Client: The target is a DUF6318 domain-containing protein from Cellulomonas flavigena.

Target sequence: MSSSTAEGAAATAEFFMTDLYPHIYRTGDLTEWDVLSSPDCTFCNNMRSKITEMLAAEERVEAGAMSASNTATTEQREGTWYLVSTRLSQEDSTRIDSSGTPVSTTPGGTVDALIALSWDGGWHVDEVELTPAGA

Starting minibinder: SFEFIEEILEALKNGEITIEELFERYKEAGKVEELFSAFADYLRSLAESPEVRKTFGKYSVPFAKLHLLAKEHLEYPEAQEVLDALDEVIDRLN

Predicted starting complex, target first:
């Protein structure tokens, strides 16, 4: 019983954004995303909608690897509520139709992220805010 | 009164204003105490509301930013009221 720490919050936020976010675009599989997503998370629901539209179009996204740097965590309320800040860098990505034909490309980029998390025996992503990274 | 606070929360959520810009506007007007008191009143009302979970999810990042702002400005007793009211909201979620 040790997951409700600042380190646990940071690890969960990074996993959600660097592993699950590209995974749902690559596969359309929302299973793990939905486990962590709070029902009232606007960002989480918007992404679910985007994946649903992608699946309806029989498309997937290739590449677009995501990495995190400069992660810091604030304990809003110790053990229960955390705010994680991190810088996310994403590689170029390509949307591909069911035939494997590229239909669009999205240049990579860097954003700053704030991820609100809560703990009730498991982690929940309550909201994500992305802003363009300042240079 | 609460419509005004929700307009501010929407503006924070949409990026139309930052929490720092909001604070500076109220500080220049000499109304920081009023701002913190209004947020505290809103949050205490939210803590008693059947909408507490939905509203907290909707505004969780603005509330987290407000929490950080209040902790930075404890020279205002009303900032402590904001922190206490946020604790009440969080308690209600569990």
């Amino acid at each position: 019983m040790s997951s409700s720490t600042a380190e646990g919050a940071a690890a969960t936020a990074e996993f959600f954004m660097t592993d699950l976010y590209p995974h749902i675009y690559r596969t359309g599989d929302l299973t793990e995303w939905d486990v962590l997503s709070s029902p009232d998370c606007t960002f989480c629901n918007n992404m679910r909608s985007k994946i649903t539209e992608m699946l309806a179009a029989e498309e997937r996204v290739e590449a677009g690897a995501m990495s995190a740097s400069n992660t810091a965590t604030t304990e809003q309320r110790e053990g229960t509520w955390y705010l994680v800040s991190t810088r996310l860098s994403q590689e170029d990505s390509t949307r591909i139709d069911s035939s494997g034909t590229p239909v669009s490309t999205t240049p990579g980029g860097t954003v700053d992220a704030l991820i609100a998390l809560s703990w009730d025996g498991g982690w929940h992503v309550d909201e994500v805010e992305l802003t363009p990274a300042g240079a | 009164s609460f419509e005004f606070i929700e307009e501010i929360l929407e503006a924070l959520k949409n990026g139309e204003i930052t929490i720092e810009e909001l604070f500076e506007r109220y500080k220049e007007a000499g109304k920081v105490e009023e701002l913190f008191s209004a947020f505290a009143d809103y949050l205490r009302s939210l803590a008693e509301s059947p909408e507490v979970r939905k509203t907290f999810g909707k505004y969780s990042v603005p509330f987290a930013k407000l929490h950080l702002l209040a902790k930075e400005h404890l020279e205002y007793p009303e900032a402590q009221e904001v922190l206490d009211a946020l604790d009440e909201v969080i308690d209600r979620l569990n």

Consultant: Every structure and change in binding discussed here is predicted, not measured.

Client: How does L to I at position 68 affect the starting binder?

Consultant: L68, on binder helix 4, rests against target T74 and Q76. The variant probably outperforms the start and becomes the incumbent, the design to beat and build on. I68 keeps the same partners, so its branching may simply fit better. Elsewhere, binder K13 loses a hydrogen bond to target T42.

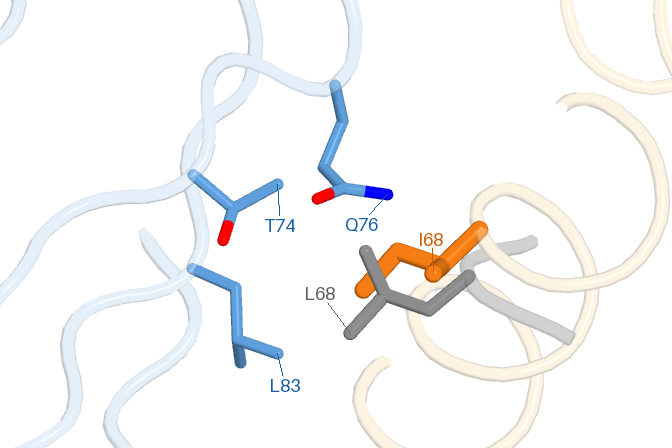
L to I at position 68, with the old side chain gray, the new one orange, and target T74, Q76 and L83 blue. Throughout, dashed lines are the polar contacts of just the one model drawn; the description keeps to bonds found in a majority of the models.

Client: What does R to A at position 53 do to affinity?

Consultant: R53, on helix 4, only grazes target D40. The change sharply lowers predicted affinity, and the binder can no longer be placed reliably. Lost charge attraction may contribute, but so faint a contact hardly explains the drop.

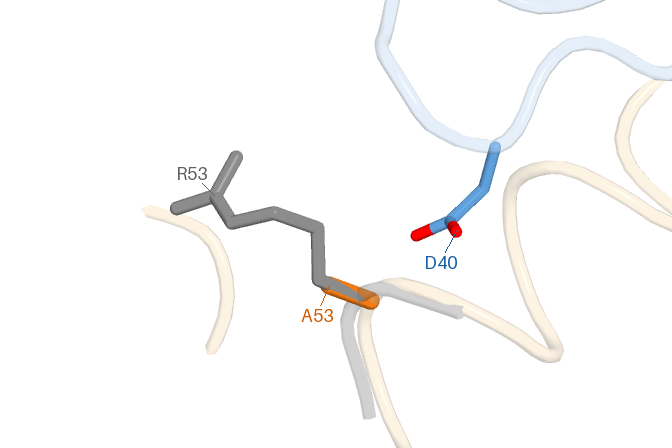
R to A at position 53, with target D40.

Client: Is I to K at position 68 an upgrade?

Consultant: I68 lies against target T74 and Q76. No, the prediction is a large downgrade, with no convincing bound arrangement. This patch presumably suits a compact hydrophobic group better than a long, charged one.

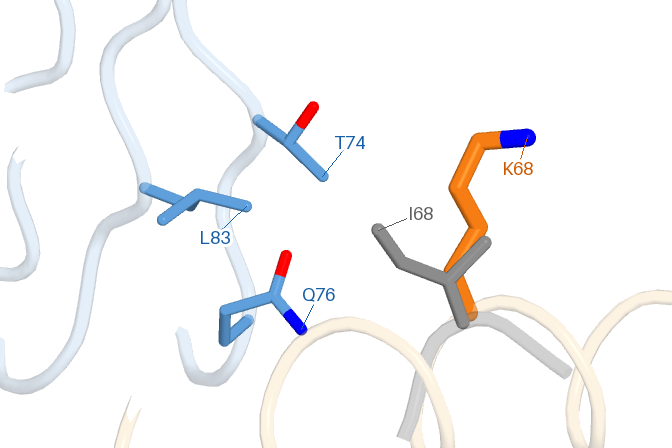
I to K at position 68, with target T74, Q76 and L83.

Client: How does I to L at position 90 compare with the incumbent?

Consultant: I90, on helix 5, contacts target R77 and W81. The variant probably outperforms the incumbent and is kept. L90 meets the same residues, perhaps fitting more comfortably against the tryptophan ring and the arginine's hydrocarbon stem.

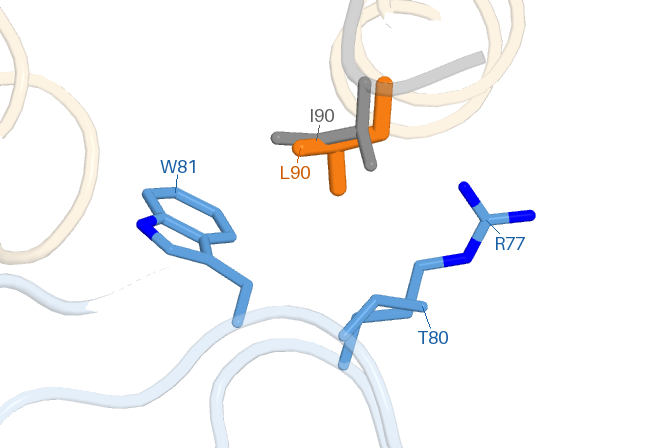
I to L at position 90, with target R77, T80 and W81.

Client: Tell me what G to V at position 57 does to affinity.

Consultant: G57, on helix 4, skims target D40, D126 and E127. The change greatly raises predicted affinity and joins the incumbent. V57 nestles against target S38, D40, C41 and D126. It likely fills space that glycine leaves empty, and replacing a flexible glycine may also steady the helix.

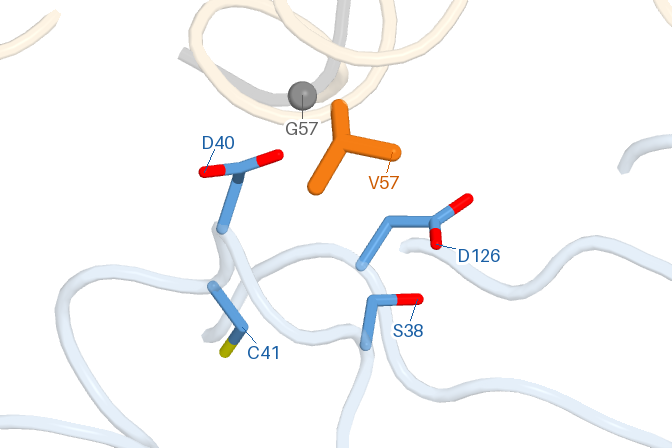
G to V at position 57, with target S38, D40, C41 and D126.

Client: Is F to V at position 56 an upgrade?

Consultant: F56 leans on target W81. No, it is a large predicted downgrade. V56 makes no lasting target contact, and binder K54, V57 and H67 lose touch with target D40, S38 and W81, respectively. Valine seems too short to replace a ring that also supports neighboring contacts.

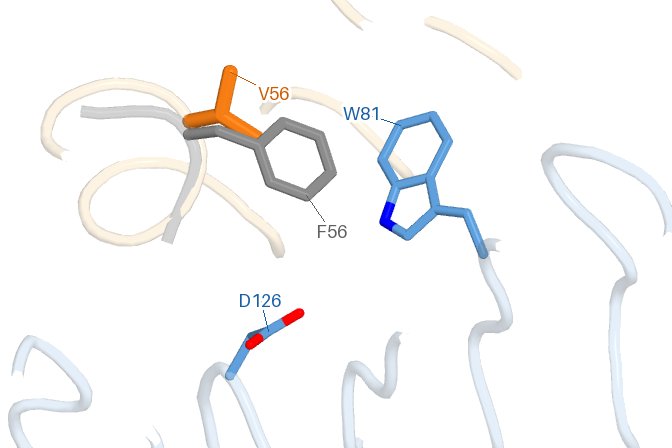
F to V at position 56, with target W81 and D126.

Client: Evaluate V to Y at position 61 against the incumbent.

Consultant: V61, on helix 4, sits against target E127 and E129. The variant probably underperforms by a wide margin. No dependable placement emerges, which suggests that the bulky ring cannot fit where valine does.

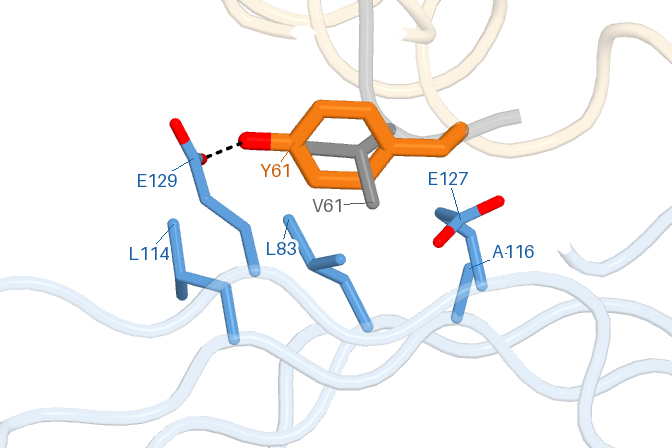
V to Y at position 61, with target L83, L114, A116, E127 and E129.

Client: What does A to R at position 64 do to affinity?

Consultant: A64, on helix 4, tucks against target Q76, W81 and L83, with a backbone hydrogen bond to Q76. The change lowers predicted affinity steeply. Yet R64 keeps those contacts, reaches target A116, hydrogen-bonds to the backbone of Y82 and L117, and forms a salt bridge with D126. Meanwhile binder K54, V57 and I68 part from target D40, S38 and T74, respectively. Accommodating a large charged group probably costs more than its new bonds return.

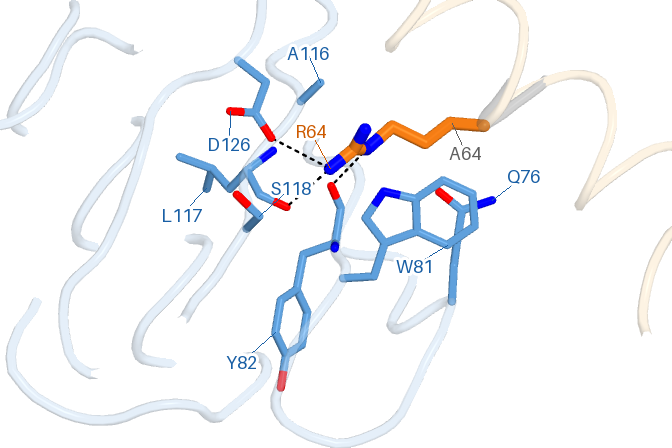
A to R at position 64, with target Q76, W81, Y82, A116, L117, S118 and D126.

Client: This round combines K to M at position 54, S to R at position 60, D to N at position 87 and L to I at position 90. Is it an upgrade?

Consultant: K54 contacts target D40, and S60 brushes target W81, A116, D126 and E127. D87 grazes target R77, while L90 lies against R77 and W81. No, the set is a large predicted downgrade.

M54 lets go of the target. R60 hydrogen-bonds to target Q76 and contacts A116, N87 hydrogen-bonds to target R77, and I90 meets target Q76, R77 and W81. The binder shifts, gaining some contacts but separating V57 from target S38 and D126. Crowding by R60 is plausible, and I90 undoes an earlier gain, but the blame cannot be apportioned.

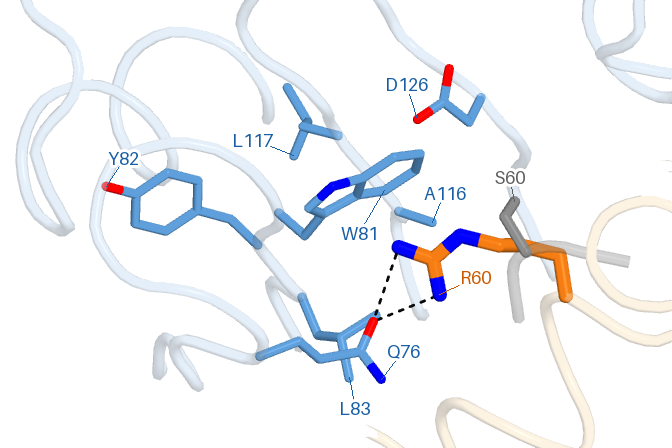
S to R at position 60, with target Q76, W81, Y82, L83, A116, L117 and D126.

Client: How does S to N at position 60 fare alone?

Consultant: S60, on helix 4, lightly touches target W81, A116, D126 and E127. The variant probably underperforms the incumbent. N60 presses against target W81, A116 and D126 and hydrogen-bonds to W81 and D126, but binder V61 loses target E129. The new bonds may not repay the cost of burying a larger polar group.

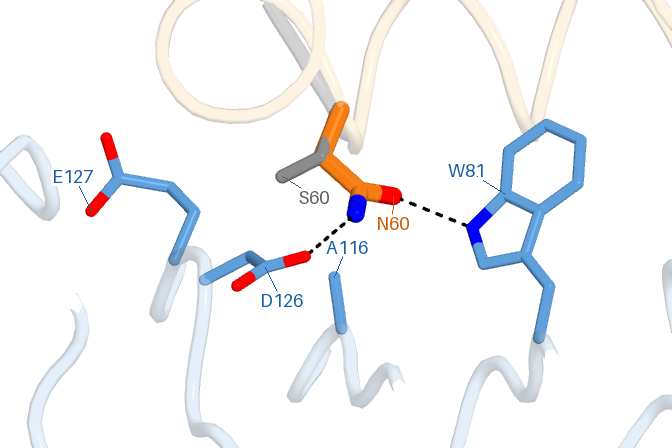
S to N at position 60, with target W81, A116, D126 and E127.

Client: Tell me what K to R at position 54 does to affinity.

Consultant: K54, on helix 4, rests on target D40. Predicted affinity is essentially unchanged, so the incumbent stays. R54 makes the same contact, as seems reasonable for another long, positive side chain.

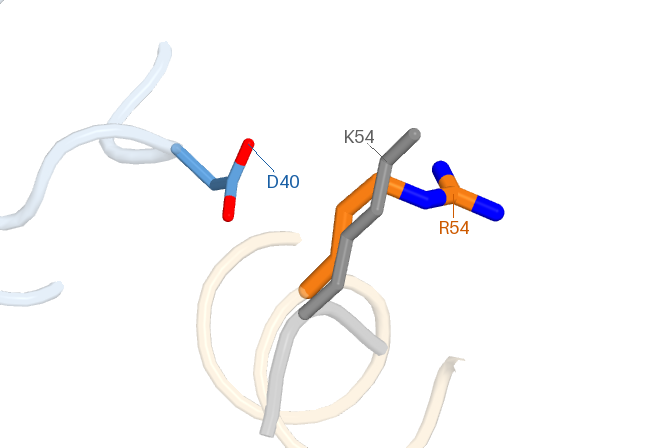
K to R at position 54, with target D40.

Client: Is K to H at position 54 an upgrade?

Consultant: The lysine's partner is again target D40. No, the prediction is a sideways move, and K54 stays. H54 keeps the contact and adds a hydrogen bond to D40, which may merely replace the lysine's charge attraction.

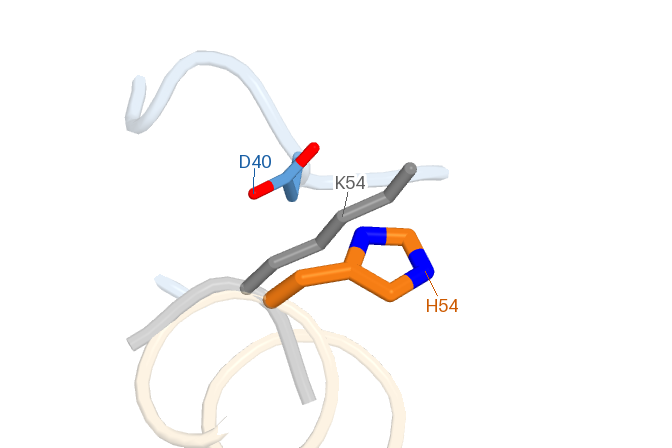
K to H at position 54, with target D40.

Client: Evaluate L to G at position 90.

Consultant: L90 lies against target R77 and W81. The variant probably underperforms the incumbent. G90 scarcely reaches R77, and binder A64 and H67 also lose W81, although binder D87 gains a salt bridge with R77. Leucine's bulk likely helps hold the binder around the tryptophan, and glycine may loosen helix 5.

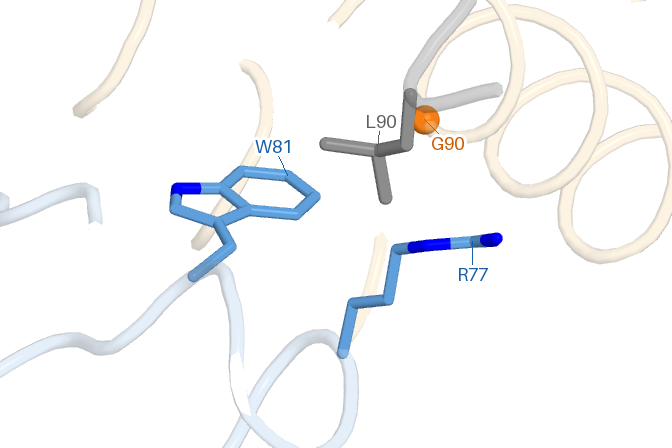
L to G at position 90, with target R77 and W81.

Client: What happens to affinity with L to K at position 12, K to E at position 65, I to Y at position 68 and L to F at position 90 together?

Consultant: L12, on helix 1, grazes target E129, with which binder K65 forms a salt bridge. I68 contacts target T74 and Q76, and L90 contacts target R77 and W81. The set greatly lowers predicted affinity.

K12 takes over the bridge to E129, E65 only brushes target L114, Y68 finds no stable partner, and F90 meets target Q76, R77 and W81. Helix 5 gains other contacts, but binder F63 loses target W81, V57 loses target S38, and A64 loses its hydrogen bond to target Q76. Repulsion at E65 or a poor fit at Y68 could be responsible, though neither is tested alone.

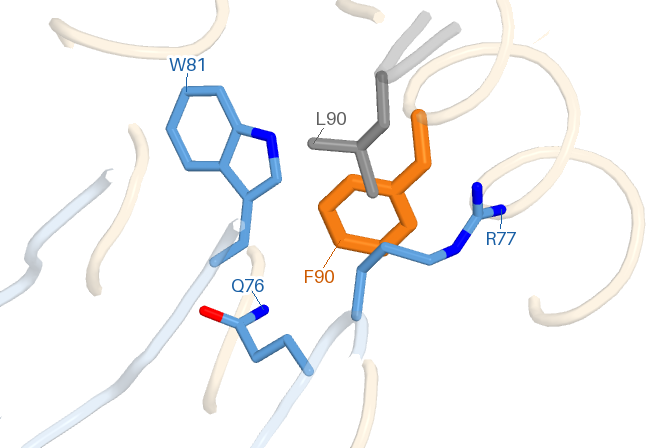
L to F at position 90, with target Q76, R77 and W81.

Client: Is S to A at position 60 an upgrade?

Consultant: S60 sits just within reach of target W81, A116, D126 and E127. No, it is a predicted downgrade. A60 has the same faint contacts, so they do not explain the result. Serine's small hydroxyl may suit these partly polar surroundings.

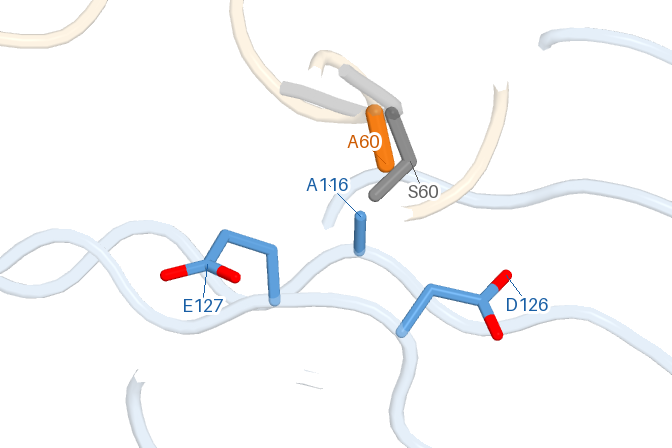
S to A at position 60, with target A116, D126 and E127.

Client: How does the binder fare with I to V at position 8, K to R at position 54, K to R at position 58 and P to T at position 62?

Consultant: Of these, only K54 has a steady partner, target D40. The combination probably outperforms the incumbent, and all four changes are kept. R54 stays on D40, R58 skims target T42 and E127, and V8 and T62 make no lasting target contact. Binder S60 gains a hydrogen bond to target W81, while K13 loses its bond to target T42 and V57 leaves target S38. Removing proline may relax helix 4, but no single change can be credited, and R54 alone makes little difference.

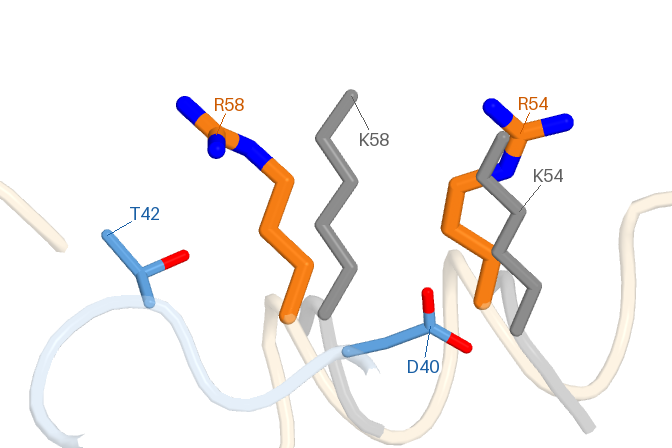
K to R at positions 54 and 58, with target D40 and T42.

Client: Which design is best overall?

Consultant: That one, carrying V8, R54, V57, R58, T62, I68 and L90. It is predicted to bind far better than the start, with a confidently modelled interface.

Final sequence: SFEFIEEVLEALKNGEITIEELFERYKEAGKVEELFSAFADYLRSLAESPEVRRTFVRYSVTFAKLHILAKEHLEYPEAQEVLDALDEVLDRLN

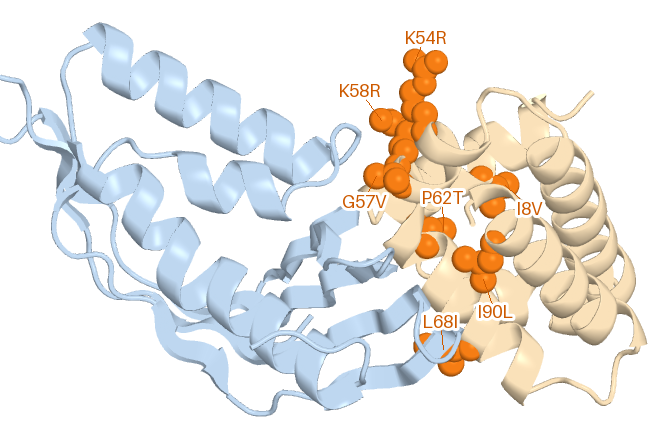
The final complex, with the target pale blue, the binder pale orange, and side chains that differ from the start as orange spheres.

Client: What does this target want from a binder?

Consultant: The predictions favor helices 4 and 5 gathered around target W81, using binder F56, F63, A64, H67 and L90. They prefer an aromatic ring at 56 and moderate hydrophobic side chains elsewhere: valine at 57 and 61, isoleucine at 68 and leucine at 90. Valine at 57 brings the largest predicted gain. Small residues fare best at 60 and 64, serine and alanine respectively.

Around that core, binder A64 and H67 hydrogen-bond to target Q76, and binder K13, K65 and D91 form salt bridges with target E127, E129 and R77, respectively. Position 54 accepts lysine, arginine or histidine, whereas R53 appears worth keeping.

The predictions disfavor shrinking 56 or 90, enlarging 60, 61 or 64, and putting lysine at 68. Here, a side chain's fit seems to matter more than any extra hydrogen bonds or salt bridges it offers.